# Tuning a nanobody against a DUF2508 protein

A lone tryptophan sits on one helix of the target, a DUF2508 family protein from Bacillaceae, in a site that mixes aromatic rings with positive charges.

Target sequence: MFGRKQKLREEYDQKLINLMTTARKDWIHQKSLVDMSFEYDEELNYYKMTAEAKYFFLFREAKKRNLRIKV

Starting nanobody: AVQLQASGGGFVQPGGSLRLSCAASGFTVSDYTVGWFRQAPGKEREFVSAIDSIPGFTYYADSVKGRFTISRDNSKNTVYLQMNSLRAEDTATYYCAADNAIIIVNPEPEDFDYWGQGTQVTVSS

All structures and binding outcomes here are computed, not measured. Numbering runs sequentially along each chain, and edited residues are always the binder's.

## Trial 1

I54→S in CDR2 and I102→E in CDR3 replace isoleucines touching target R24/I28 and R24/V71, respectively. Is this a gain or a loss for binding?

Result: Seemingly neither; the prediction is a wash, and the start is retained. Both positions lose packing but keep their backbone hydrogen bonds. A new salt bridge from binder D52 to target R24 may compensate.

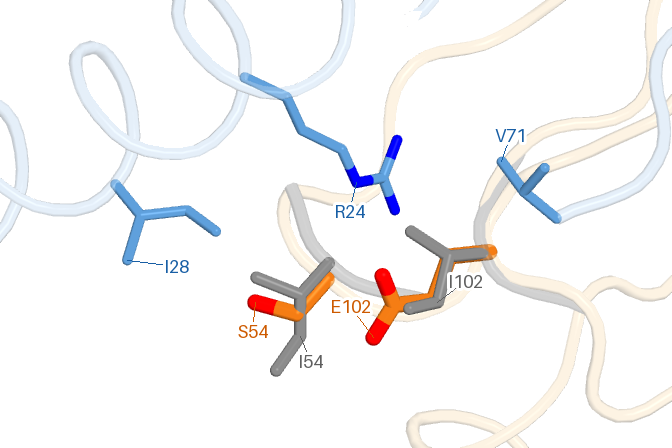
I54→S and I102→E beside target R24, I28 and V71, with old side chains gray, new ones orange and target residues blue. Dashes in these pictures mark polar contacts in a single prediction; the text counts only contacts that most of the models share.

## Trial 2

A101→I and D111→W enlarge two CDR3 residues. A101 rests against target K70, while D111 salt-bridges target R68 and makes a backbone hydrogen bond with K70. What happens to binding?

Result: Predicted binding deteriorates sharply, and no reliable pose emerges. The lost charge or added bulk could be responsible.

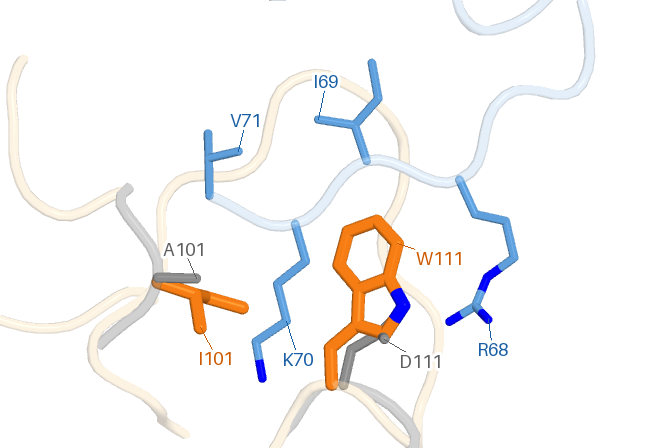
A101→I and D111→W overlaid on the earlier pose, near target R68 and K70.

## Trial 3

P55→I replaces a CDR2 proline lying against target R24 and W27. N106→D changes a CDR3 residue that touches target K63 and hydrogen-bonds to the L67 backbone. Is this an upgrade?

Result: No, a large predicted downgrade, without a trustworthy pose. Losing proline's rigidity or asparagine's hydrogen-bond donor may explain it.

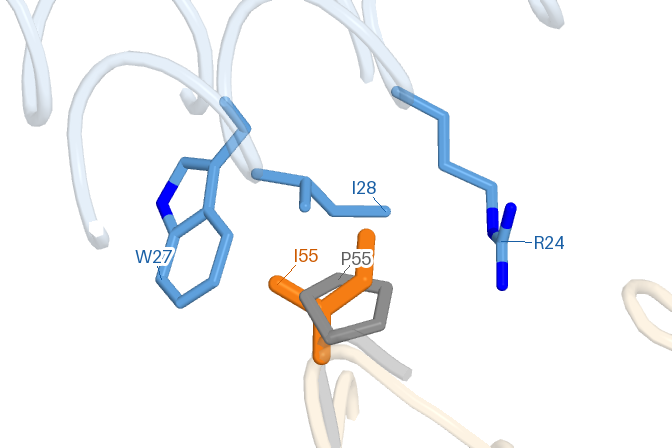
P55→I overlaid on the earlier pose, near target R24 and W27.

## Trial 4

I102→E changes the residue against target R24 and V71, while I104→L reshapes a CDR3 neighbor grazing target F59, I69 and K70. Would this variant beat the best design so far?

Result: Most likely, yes, by prediction, and both edits carry forward. L104 settles against target K70, E102 adds a backbone hydrogen bond with target R24, and binder D52 salt-bridges that arginine. These gains may outweigh some lost CDR2 packing, though neither edit is tested alone.

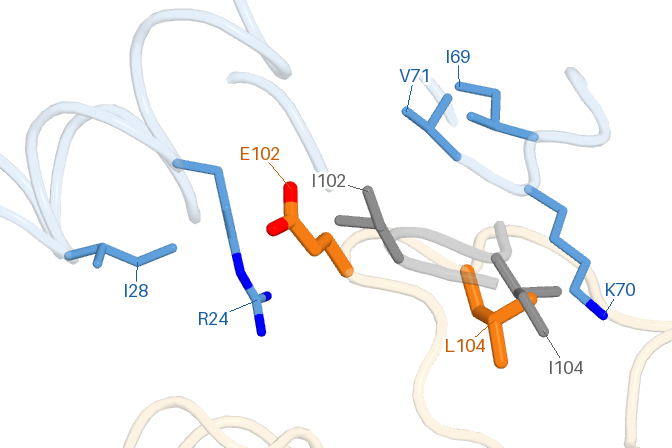
I102→E and I104→L beside target R24, K70 and V71.

## Trial 5

D99→L, N106→I and D111→Q alter CDR3 side chains bonded to target K70, L67 and R68, respectively. Which direction does affinity move?

Result: Steeply downward in the prediction, with no dependable pose. Removing two salt bridges and a hydrogen-bond donor plausibly unmoors the loop.

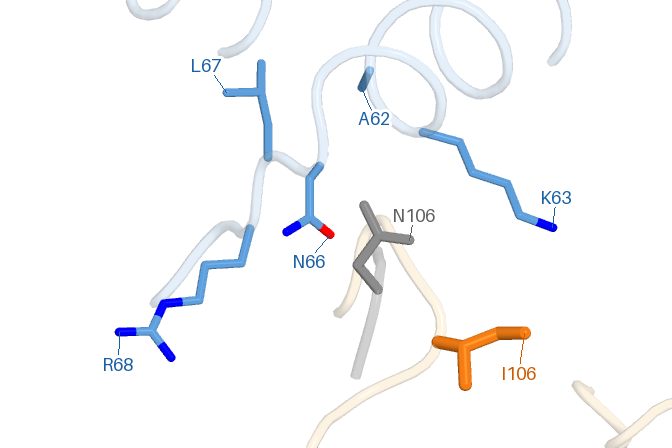
N106→I beside target K63, L67 and R68.

## Trial 6

F57→I removes a CDR2 ring touching target F56 and F59. E102→W replaces a residue making backbone hydrogen bonds with target R24 and V71. Would you call this a gain or a loss?

Result: Seemingly a loss, as modelled. I57 meets target W27 and F56, while W102 lies against target R24 and V71 but loses the R24 bond. The new packing apparently fails to repay what is given up.

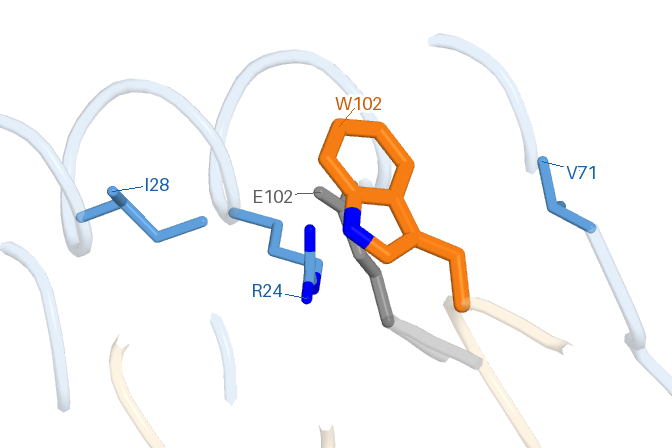
E102→W beside target R24, I28 and V71.

## Trial 7

In CDR2, D52→R reverses a charge paired with target R24, and F57→L replaces the ring against target F56 and F59. What happens to binding?

Result: Predicted binding stays about level, so neither edit is kept. L57 preserves both contacts. R52 puts a like charge near target R24, perhaps offset by new packing from binder I54, P55 and E102.

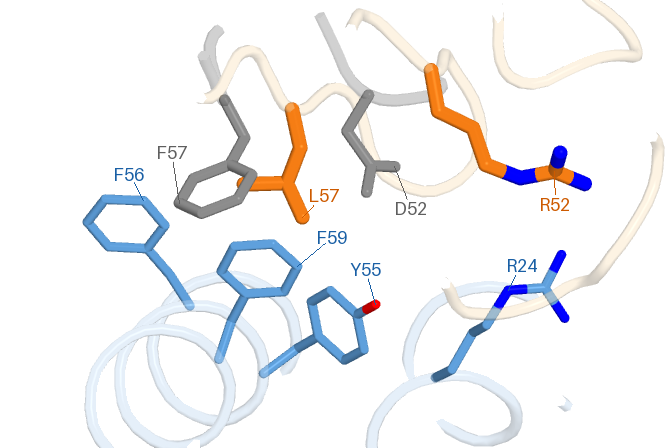
D52→R and F57→L beside target R24, F56 and F59.

## Trial 8

V105→F enlarges a CDR3 valine nestled among target F59, A62, K63 and I69. D111→W removes a salt bridge to target R68. Is this an upgrade?

Result: No, a severe predicted downgrade, leaving the binder's placement uncertain. Crowding, charge loss or both may be at work.

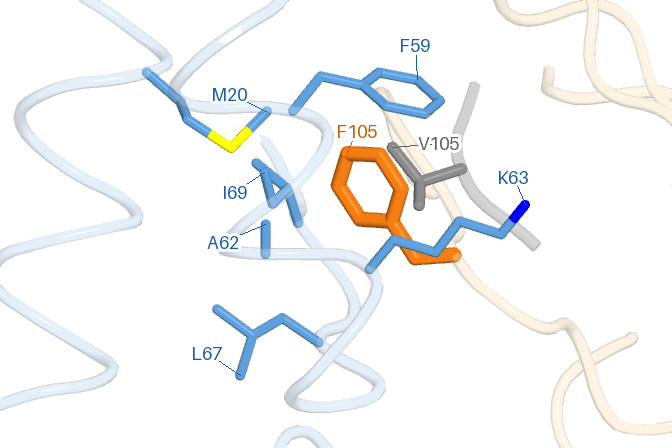
V105→F among target F59, A62, K63 and I69.

## Trial 9

I103→M changes a CDR3 residue contacting target M20, R24 and Y55, and D111→Y replaces an acid paired with target R68. If built, would this beat the best design so far?

Result: Probably not; it is predicted to fall far short, with no credible pose. Tyrosine cannot preserve the salt bridge, and flexible methionine may fit less snugly.

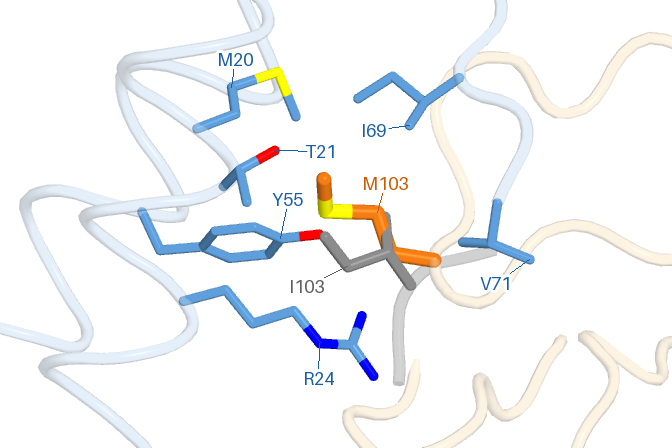
I103→M among target M20, R24 and Y55.

## Trial 10

I54→Y enlarges a residue touching target R24, W27 and Y55, while L104→V shortens one against target K70. Which way does affinity move?

Result: Downward, by prediction. Y54 packs against target I28 and K31 instead, and V104 only brushes target F59 and I69. Losing that K70 contact may contribute, as may the rearranged CDR2 contacts.

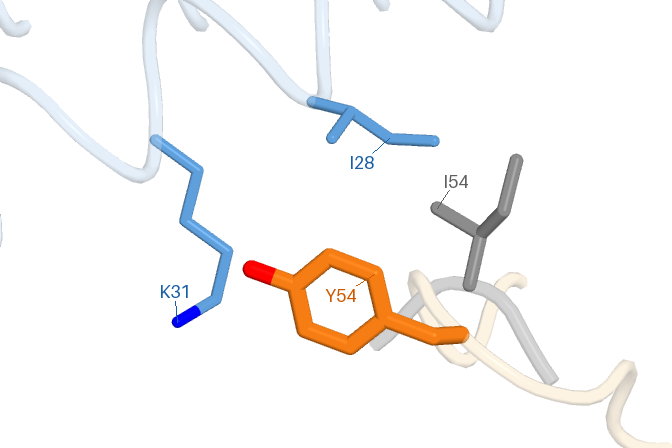
I54→Y near target I28 and K31, with the old binder overlaid on the new pose.

## Trial 11

A101→L adds bulk against target K70, and D111→E lengthens an acid paired with target R68. Is that a gain or a loss?

Result: Seemingly a heavy loss, with no reliable modelled pose. Since charge is preserved, the acid's reach or the room at position 101 probably matters.

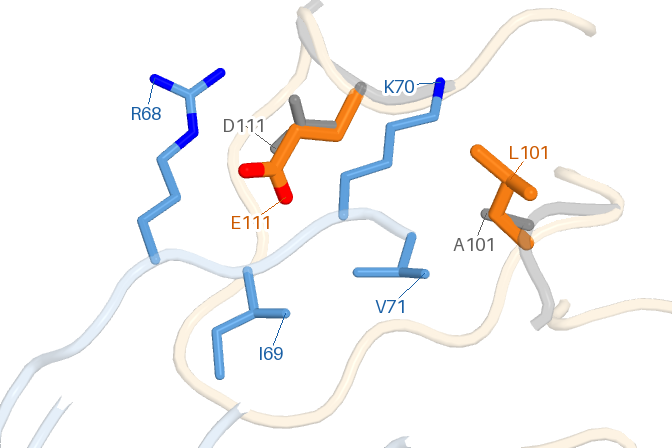
A101→L and D111→E overlaid on the earlier pose, near target R68 and K70.

## Trial 12

In CDR2, S53→H replaces a serine hydrogen-bonded to target R24, and I54→D puts an acid where isoleucine touches target R24, W27 and Y55. What happens to binding?

Result: Predicted binding improves, and both edits carry forward. H53 makes a backbone hydrogen bond with target R24, and D54 salt-bridges target K31. Binder P55 and F57 gain packing, so the benefit may be spread across the loop.

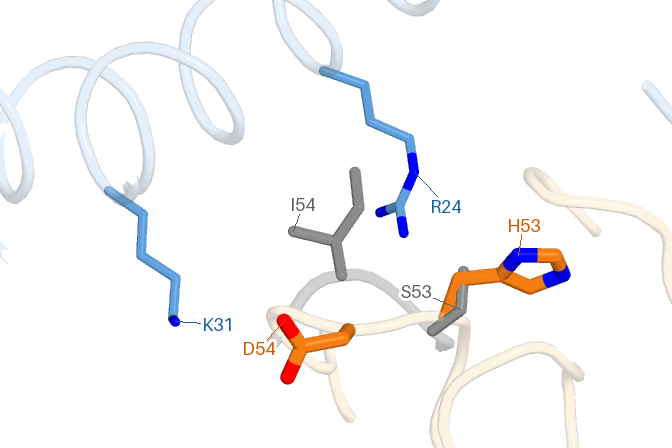
S53→H and I54→D near target R24 and K31, with the old binder overlaid on the new pose.

## Trial 13

P55→I replaces the proline now against target W27, I28 and K31, while A101→S adds a hydroxyl beside target K70. Is this an upgrade?

Result: No, a predicted downgrade. S101 keeps its contact, but I55 loses target K31, and binder D54 loses its salt bridge there. Proline may help hold CDR2 in shape.

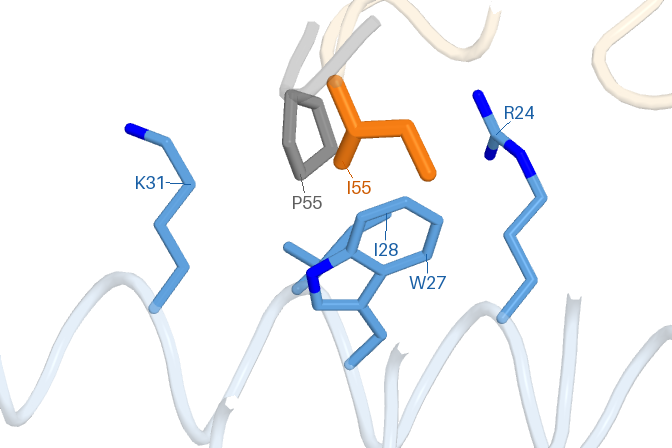
P55→I beside target W27, I28 and K31.

## Trial 14

D54→S, G56→S and Y59→D all alter CDR2. D54 pairs with target K31, G56 skims target W27, and Y59 leans on target F59. Would this variant beat the best design so far?

Result: Most likely, yes, as computed, and all three edits carry forward. The serines make little contact, while D59 touches target F59 and salt-bridges target K63, taking over from binder D62. That pairing is a plausible cause, though it is not isolated.

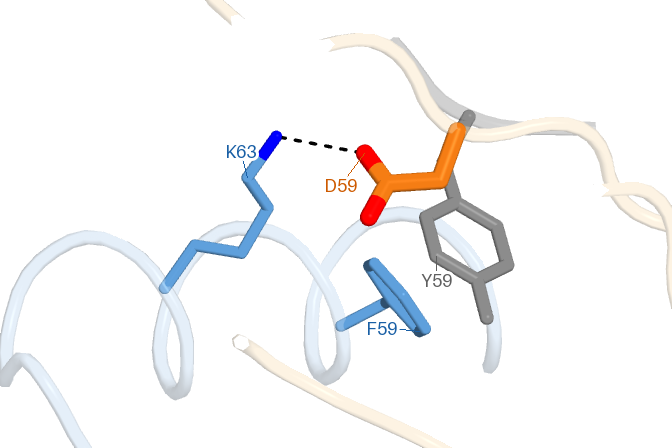
Y59→D beside target F59 and K63.

## Trial 15

V105→W enlarges the valine among target F59, A62, K63 and I69. D111→Q neutralizes an acid contacting target R68 and K70. Which direction does affinity move?

Result: Far downward, by prediction, and no convincing pose forms. Tryptophan may overfill the pocket, and glutamine cannot sustain a salt bridge.

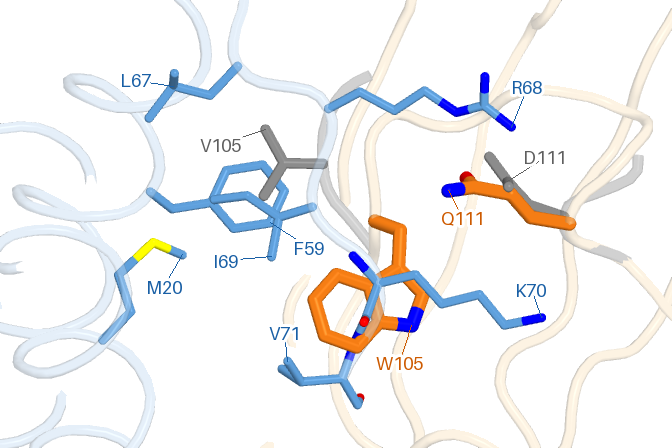
V105→W and D111→Q overlaid on the earlier pose, near target F59, R68 and K70.

## Trial 16

I103→Y and V105→F put rings in CDR3, where I103 touches target M20, R24, Y55 and V71, and V105 touches target F59, A62, K63 and I69. A gain or a loss?

Result: Seemingly a large loss in predicted binding. Both backbone pairings survive, Y103 hydrogen-bonds to target Y55, and F105 also reaches target M20 and L67. These contacts do not explain the drop, but lost CDR2 contacts suggest that the rings shift the binder.

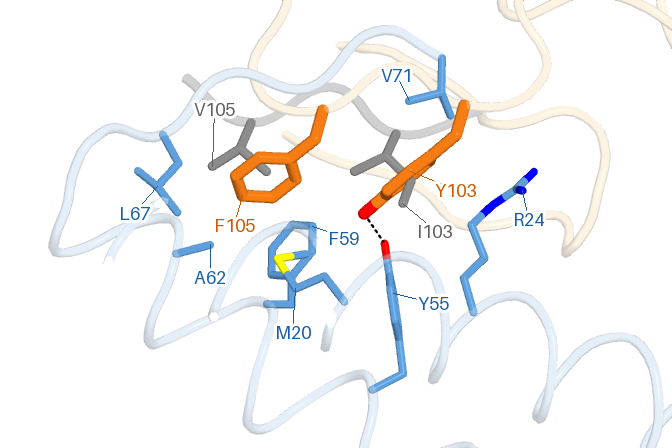
I103→Y and V105→F among target M20, Y55, F59 and L67.

## What this target wants

The best design overall comes from trial 14 and carries S53→H, I54→S, G56→S, Y59→D, I102→E and I104→L. Its predicted binding is far better than the start's, with moderate confidence in the interface.

Final sequence: AVQLQASGGGFVQPGGSLRLSCAASGFTVSDYTVGWFRQAPGKEREFVSAIDHSPSFTDYADSVKGRFTISRDNSKNTVYLQMNSLRAEDTATYYCAADNAEILVNPEPEDFDYWGQGTQVTVSS

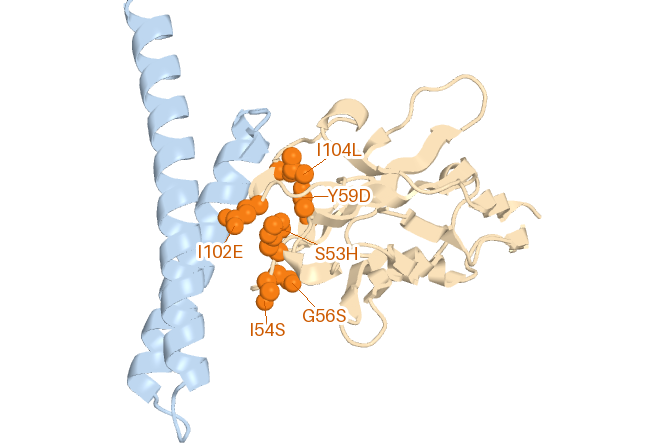
The final complex, with the target pale blue, the binder pale orange and side chains that differ from the start as orange spheres.

The predictions favor a CDR3 whose backbone pairs with the target strand at I69 and V71. Binder I103 and V105 supply branched hydrophobic side chains, with L104 and the small A101 against target K70. In CDR2, P55 and F57 cover the patch around target W27, though leucine at 57 appears tolerable.

They also favor acids facing the target's positive charges: binder D59 by K63, D99 by K70, and E110 and D111 by R68. The salt bridges from binder positions 52 and 54 look more dispensable.

The predictions argue against rings at binder positions 103 and 105, bulk at 101, and replacing P55, N106 or D111. Every variant lacking D111 fares far worse, even with glutamate there, but all these cautions rest on edits made in combination.